The target was an anti-anti-sigma factor from Bacillaceae, a type of protein that helps regulate bacterial transcription. Its site was a stretch of helical surface, partly hydrophobic and partly acidic, next to a strand and a short loop.

Target sequence: MSIKMSDEQIGVNHTTVFVEGELDIFTIETLIEKIDRLSVTRCNVNLDGVTFIDSSGIGLLIRKVMDWKEEGRILTISDMQPVVYEVMEEMGAFIILEEVYSQ

Starting nanobody sequence: QVQLQESGGGVVGPGGSLRLACAFSGRTRIIRAVAWFRQTPGEERDFVAAINLSDGRASYGDFVEGRFTITRDNAKNTVNLQMNFLKPEDTADYYCAAGALLGDNIILAYWGQGTQVTVSS

Predicted starting complex, target first:
Amino acid sequence: MSIKMSDEQIGVNHTTVFVEGELDIFTIETLIEKIDRLSVTRCNVNLDGVTFIDSSGIGLLIRKVMDWKEEGRILTISDMQPVVYEVMEEMGAFIILEEVYSQ
Amino acid sequence: QVQLQESGGGVVGPGGSLRLACAFSGRTRIIRAVAWFRQTPGEERDFVAAINLSDGRASYGDFVEGRFTITRDNAKNTVNLQMNFLKPEDTADYYCAAGALLGDNIILAYWGQGTQVTVSS
């Protein structure tokens, strides 16, 4: 399985990365490497094209959100399909993310 | 699964008022926030307002300029958008969406079908 990604510059130092496919142990590193190569201070990851995510995908993405915050950068997540939203809710991801973004 | 349905759109003269409602049903306990967007043909969707369902905190797009108020009624699983002092440039399809609002980060997973608002002179 592979993922497809594209990005769109929203403003100075602000990019959105669009992800399509399944985010799991085999594909999450491709997204992380894309994010790691960005030089912008703010990035939004749009998950509208993601059809499946597992605990590995969620965990590593949340870790990257935290890493960016420690570096003085902002990584956000937007739009997702209901099935992904429901897995995020079951894993308690929104509770963790709320704490991160509230600091 | 969650279903969203907008209502309250219509035609009004400049300076008039409309009240939009977003009713959500199904697995509503997983919905943490509701937002309104609008879109005119050929343009990108604009953020109008959002409300956190747990604490009632609201935010608004800059163009709102104090004219709109978003409120929640958790007992009825509805969110309302009161729109006052309407201008012709407020003419658009208005959509509600649901998900989570985490600080300034909006995460949306469920979308309604839209309701048309037309402000005509």

Residues are numbered sequentially along each chain, not by an antibody scheme. All structures and binding effects here were computed rather than measured, and they may be mistaken.

In the starting model, the nanobody's CDR3 lay across the target's Met80, Pro82, Tyr85, Phe94, Leu97 and Tyr101, while CDR1 reached the target's Tyr85, Glu86 and Glu89. Each round made its swaps in the working design, the best one up to that point. Swapped residues always belong to the nanobody.

Round 1 tried Ile31→Phe/Ile106→Tyr, which was predicted to destabilize the complex. Position 31 in CDR1 only grazed the target's Tyr85 before and after, and position 106 in CDR3 stayed at the fringe near the target's Ser78. The aromatic rings found no real packing, while the nanobody's Ile30 and Asn105 lost theirs against the target's Glu86 and Tyr101, respectively. The starting design was kept.

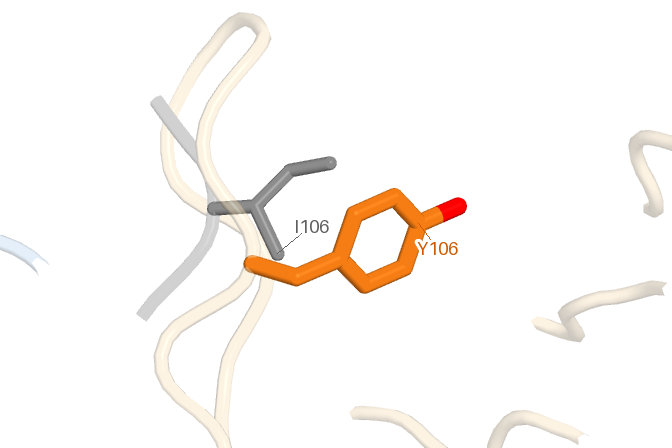
Ile106→Tyr, with no target residue near enough to draw; close-ups show the old side chain in gray, the new one in orange and target residues in blue. These views use one predicted model apiece and draw its polar contacts as dashes; only those that persist from model to model count as bonds in the text.

Asn105→Tyr/Ala109→Phe, in round 2, was predicted to destabilize the complex severely. In CDR3, Asn105 had hydrogen-bonded to the backbone of the target's Ile77 and rested against Thr76 and Tyr101, while Ala109 had sat against the target's Met80 and Tyr85. The variant could not be placed reliably and was dropped. Either ring may have been too large for a spot fitted to a small residue.

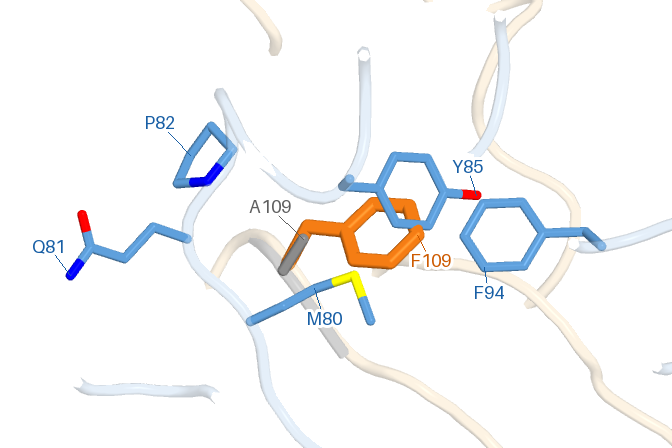
Ala109→Phe laid onto the earlier design's pose, with the target's Met80, Pro82, Tyr85 and Phe94.

In round 3, Arg27→Lys/Leu102→Trp left predicted stability about the same. Lysine in CDR1 gave up the arginine's salt bridge to the target's Glu86. Tryptophan in CDR3 kept the leucine's packing on the target's Leu97, Glu98 and Tyr101, but exchanged Phe94 for Ile77. That patch seemed able to accommodate a larger hydrophobic group, but the pair was not adopted.

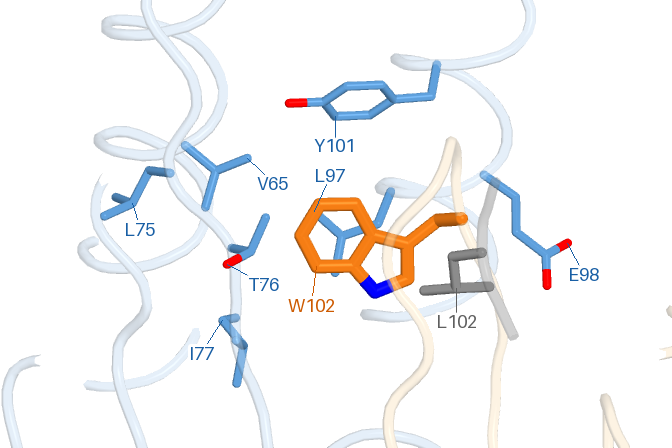
Leu102→Trp with the target's Ile77, Leu97, Glu98 and Tyr101.

Round 4 combined Arg27→Lys/Ala109→Tyr and was predicted to destabilize the complex greatly. No dependable binding arrangement emerged, so the starting design stayed. Since Lys27 had been tolerated in round 3, suspicion fell on the tyrosine, another ring in the space that alanine had filled beside the target's Met80 and Tyr85.

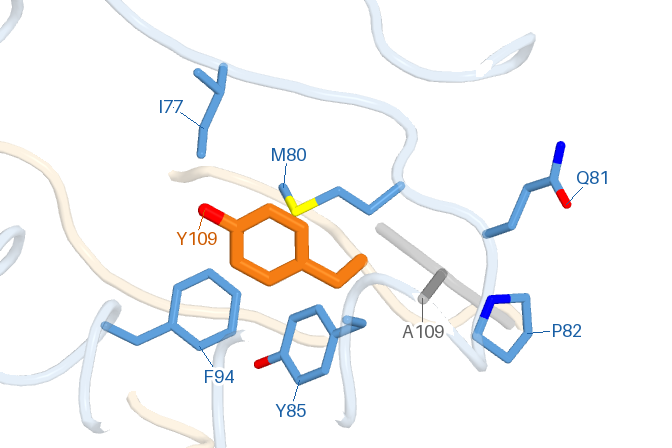
Ala109→Tyr with the target's Met80, Pro82, Tyr85 and Phe94.

Strong destabilization was predicted for Ile107→Thr/Tyr110→His in round 5. Threonine made hydrogen bonds to the target backbone at Asp79 and Met80 but lost the isoleucine's packing on Phe94. Histidine still lay against the target's Pro82 and Tyr85, without the tyrosine's hydrogen bond to Glu86. The nanobody's Arg32 also traded its salt bridge with the target's Glu89 for one with Glu98. The new polar contacts apparently did not make up for these losses, and both CDR3 swaps were discarded.

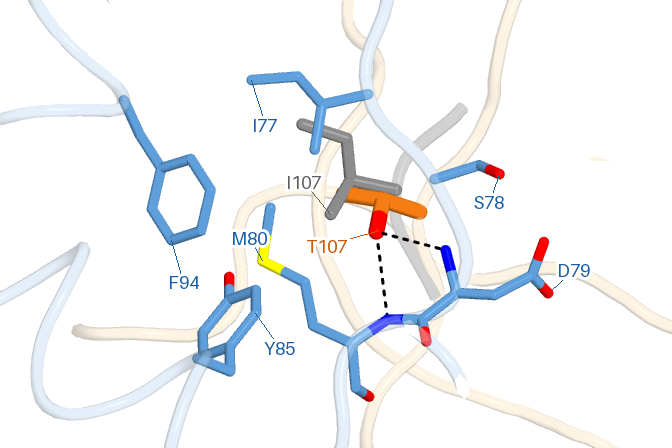
Ile107→Thr with the target's Ser78, Asp79, Met80 and Phe94.

Round 6, Ala100→Val/Asn105→Lys, was also predicted to destabilize the complex sharply. Ala100 in CDR3 had touched the target's Phe94, but the variant had no trustworthy placement and was set aside. A long, charged lysine would struggle to reproduce the asparagine's bond to the target's Ile77 backbone, though crowding by the branched valine could also have contributed.

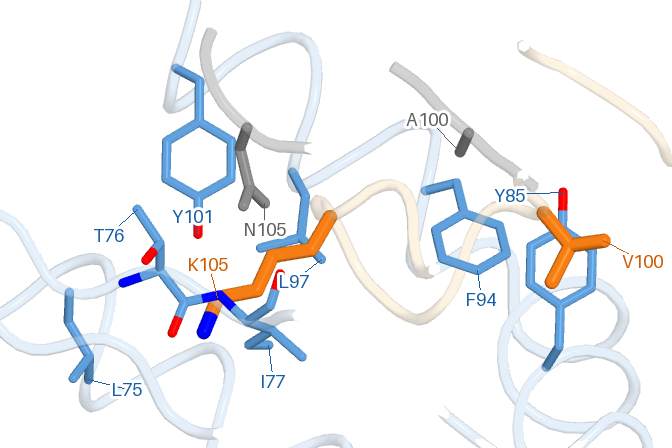
Ala100→Val/Asn105→Lys laid onto the earlier design's pose, with the target's Thr76, Ile77, Phe94 and Tyr101.

With Leu102→Gly/Ile107→Thr in round 7, the complex was predicted to be far less stable. Both original side chains had packed on the target's Phe94, and Leu102 had also covered Leu97 and Tyr101. Removing one and making the other polar probably stripped away too much hydrophobic contact, and glycine may have loosened the loop. The model settled on no clear pose, and the starting design remained.

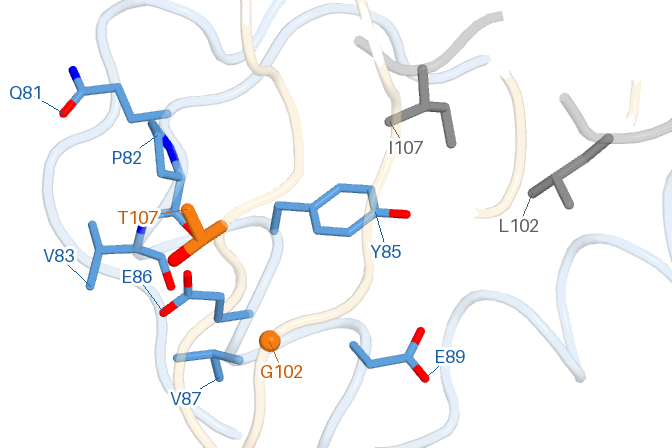
Leu102→Gly/Ile107→Thr laid onto the earlier design's pose, with the target's Pro82, Tyr85, Glu86 and Glu89.

Round 8 introduced Arg29→Ser/Asn52→Arg, which was predicted to stabilize the complex. Position 29 in CDR1 had no lasting target contact in either form. Position 52 in CDR2 had also been out of contact, but arginine reached the target's Glu98 and formed a salt bridge. A long, positive side chain suited that acidic edge and plausibly helped, although it was not tested alone and Ala100 slipped off the target's Phe94. Both swaps entered the working design.

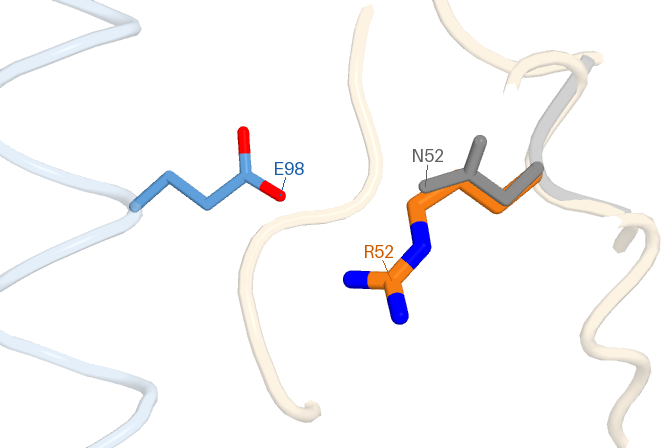
Asn52→Arg with the target's Glu98.

Ala58→Thr/Leu108→Thr, in round 9, was predicted to stabilize the complex further. Position 58 in CDR2 stayed clear of the target. In CDR3, Thr108 kept the leucine's backbone-to-backbone hydrogen bond with the target's Met80 and added a hydrogen bond to Asp79, a natural partner for a hydroxyl. The nanobody's Ala100 regained the target's Phe94, while Ala109 lost Met80. Both threonines were carried forward, their separate contributions unknown.

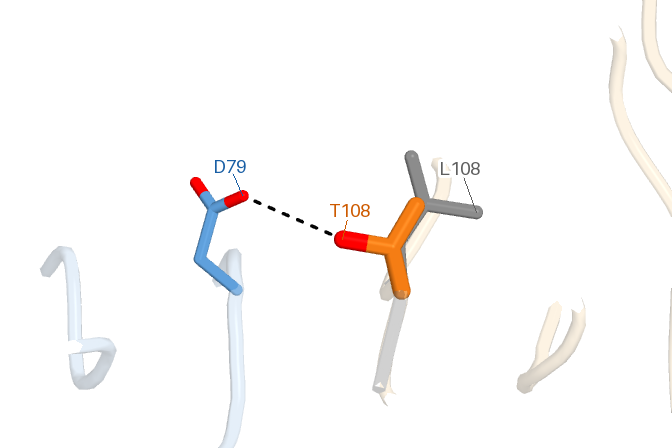
Leu108→Thr with the target's Asp79.

In round 10, Ile30→His/Gly103→Leu was predicted to destabilize the complex. Histidine kept the backbone hydrogen bond to the target's Tyr85 and added a bond to Glu86, while leucine in CDR3 packed on the target's Tyr101, which glycine had hardly reached. However, both position 30 and the nanobody's Tyr110 stopped packing on Tyr85. Uncovering that ring may have outweighed the gains, and the pair was dropped.

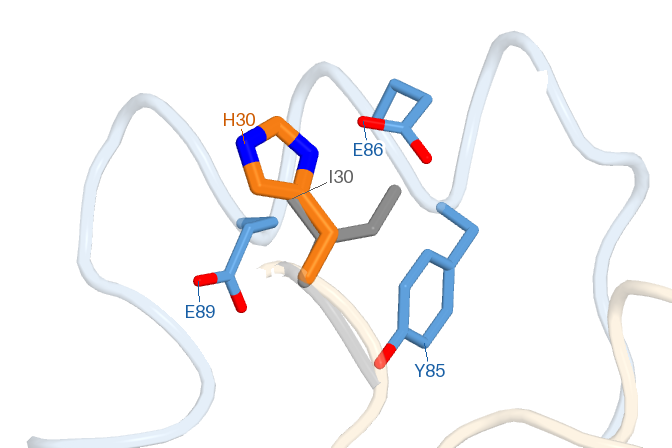
Ile30→His with the target's Tyr85, Glu86 and Glu89.

Round 11 tested Ala100→Phe/Ile106→Val, and the prediction was a large destabilization. Phenylalanine touched the target's Phe94 and Glu98, but the nanobody's Arg32 lost its own packing on Phe94. Valine remained as peripheral as isoleucine had been. The added ring may have crowded out a useful neighbor, and the working design was unchanged.

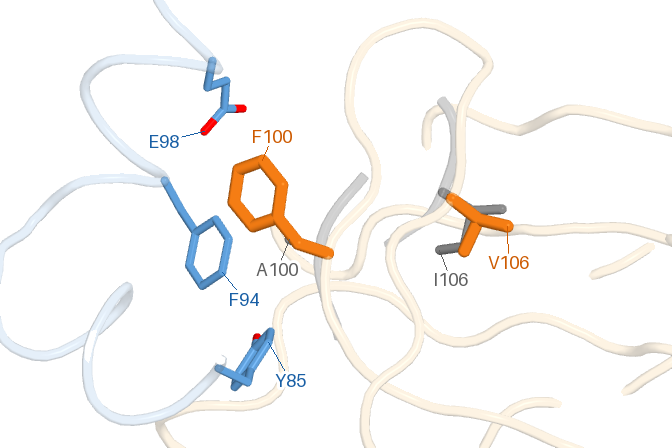
Ala100→Phe/Ile106→Val with the target's Tyr85, Phe94 and Glu98.

Arg32→Lys/Thr108→Glu was predicted to destabilize the complex heavily in round 12. By then Arg32 in CDR1 formed salt bridges with the target's Glu89 and Glu98 while lying against Phe94, an arrangement that lysine, lacking the broad guanidinium group, might not sustain. Glu108 would have put a negative charge beside the target's Asp79. Either could explain why the variant had no convincing pose, and neither was kept.

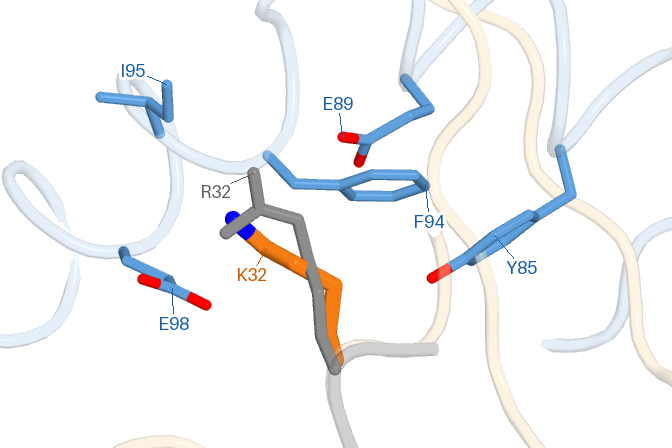
Arg32→Lys laid onto the earlier design's pose, with the target's Glu89, Phe94 and Glu98.

For round 13, Arg27→Lys/Leu102→Ile was predicted to stabilize the complex. Arg27 had by now only brushed the target's Glu86, and lysine made no persistent contact. Isoleucine packed on the target's Leu97, Glu98 and Tyr101 just as leucine had, and the nanobody's Ile30 gained packing on Glu86. These small shifts did not clearly explain the improvement. Both swaps joined the working design.

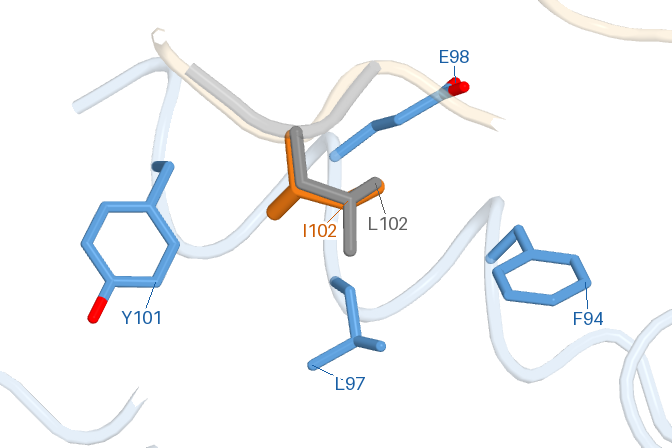
Leu102→Ile with the target's Phe94, Leu97, Glu98 and Tyr101.

Round 14, Ile102→Leu/Tyr110→Lys, was predicted to leave the complex much less stable. The restored leucine still packed on the target's helical patch. Lysine, however, lost all of the tyrosine's contacts with the target's Pro82, Tyr85 and Glu86, forming no salt bridge despite the nearby acid. Since leucine had served in earlier working designs, the missing ring was the likelier cause. Ile102 and Tyr110 stayed.

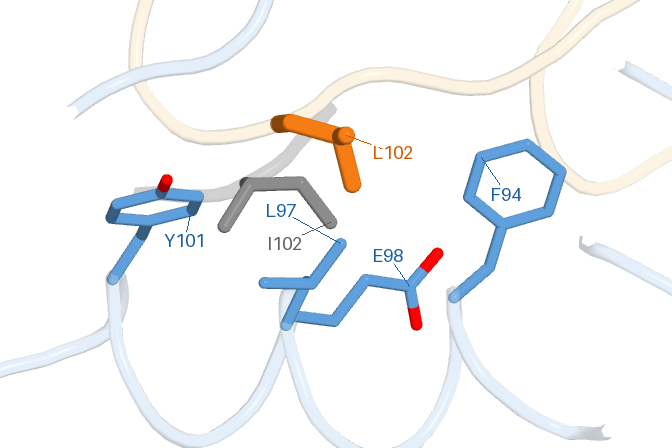
Ile102→Leu with the target's Phe94, Leu97, Glu98 and Tyr101.

Destabilization was predicted for Ile31→Val/Arg32→Tyr in round 15. Valine lost a marginal touch on the target's Tyr85. Tyrosine packed on the target's Glu89 and Phe94 and hydrogen-bonded to Glu89, but as a neutral residue it could not replace the arginine's salt bridges. The nanobody's Arg52 picked up the target's Glu98, apparently without making up the difference, and the pair was rejected.

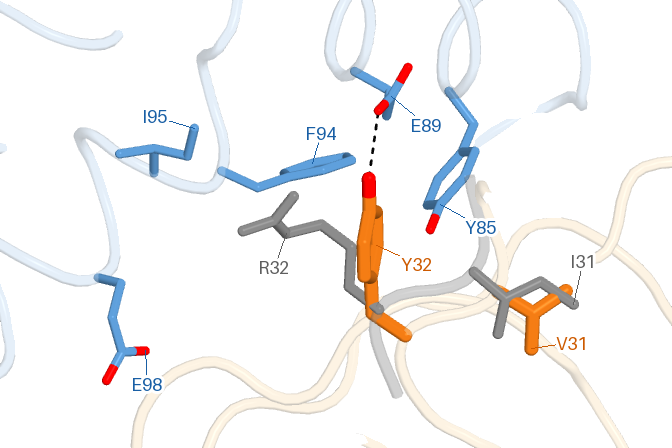
Ile31→Val/Arg32→Tyr with the target's Tyr85, Glu89, Phe94 and Glu98.

In round 16, Ile31→Leu/Thr108→Val made no appreciable difference to predicted stability. Leucine skimmed the target's Tyr85 as isoleucine had. Valine lost the hydrogen bond to the target's Asp79, but its backbone paired with Ser78 as well as Met80. This suggested that the hydroxyl was dispensable where backbone pairing held. The working design kept Ile31 and Thr108.

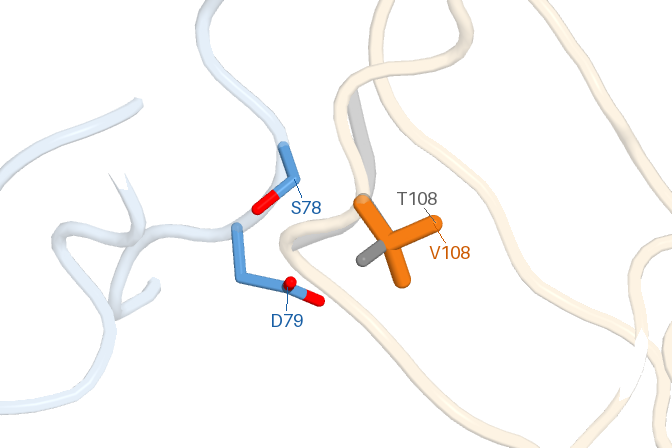
Thr108→Val with the target's Ser78 and Asp79.

Round 17 made Arg32→Met/Ile106→Met, which was predicted to destabilize the complex. Met32 preserved packing on the target's Phe94 but lost the salt bridges, and Met106 drifted out of contact. Arg52 again paired with the target's Glu98. Together with round 15, this suggested that packing at position 32 could not stand in for charge, and the swaps were not retained.

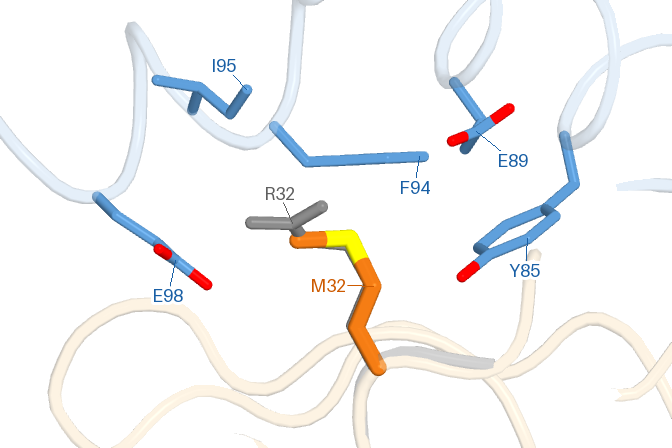
Arg32→Met with the target's Glu89, Phe94 and Glu98.

Ala109→Val/Tyr110→Arg, in round 18, was predicted to destabilize the complex greatly. Valine packed on the target's Pro82 and Tyr85, but arginine, like lysine before it, held none of the tyrosine's contacts. The nanobody's Asn105 also lost its bond to the target's Ile77 backbone, hinting at a wider disturbance of CDR3. The pair was discarded.

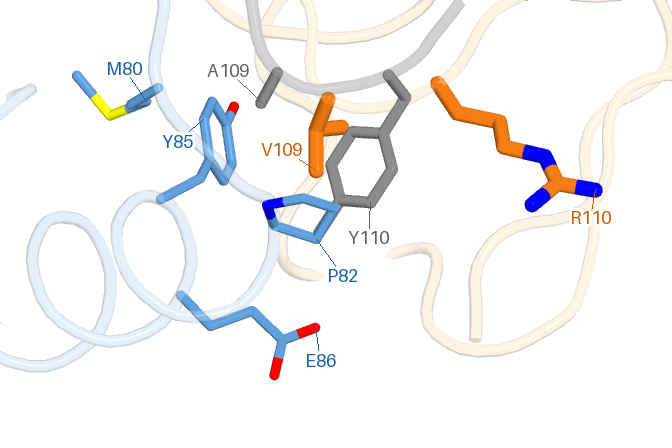
Ala109→Val/Tyr110→Arg with the target's Met80, Pro82, Tyr85 and Glu86.

The best design overall came from round 13 and carried Arg27→Lys/Arg29→Ser/Asn52→Arg/Ala58→Thr/Leu102→Ile/Leu108→Thr. It was predicted to form a far more stable complex than the start, with a confidently modelled interface. The Arg52 salt bridge was not a steady part of that interface, and the framework's Glu44 still lay near the target's like-charged Glu8.

Final nanobody sequence: QVQLQESGGGVVGPGGSLRLACAFSGKTSIIRAVAWFRQTPGEERDFVAAIRLSDGRTSYGDFVEGRFTITRDNAKNTVNLQMNFLKPEDTADYYCAAGALIGDNIITAYWGQGTQVTVSS

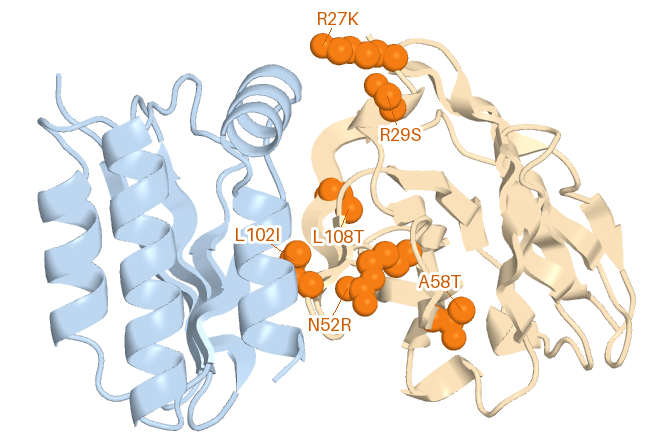
The whole final complex, with the target in pale blue, the nanobody in pale orange and the side chains that differ from the start as orange spheres.

With the caution that swaps were always tested in pairs, the predictions favored hydrophobic cover for the target's helical patch: Ile102 on Leu97 and Tyr101, Ile107 on Met80 and Phe94, and Ile30 on Tyr85. They favored tyrosine at nanobody position 110, packing on the target's Pro82 and Tyr85 while bonding to Glu86, and arginine at position 32, spanning the target's Glu89 and Glu98. Along the target's strand and loop, they favored Asn105 bonded to the Ile77 backbone and an uncharged residue at 108 whose backbone paired with Met80. Alanine remained the preferred residue at nanobody positions 100 and 109.

The predictions argued against aromatic bulk at 100 and 109, larger replacements for Asn105, glycine at 102, a polar residue at 107, an acid facing the target's Asp79, and giving up Arg32 or Tyr110. Positive charge seemed useful where it actually reached a target carboxylate, but not in place of a well-packed ring.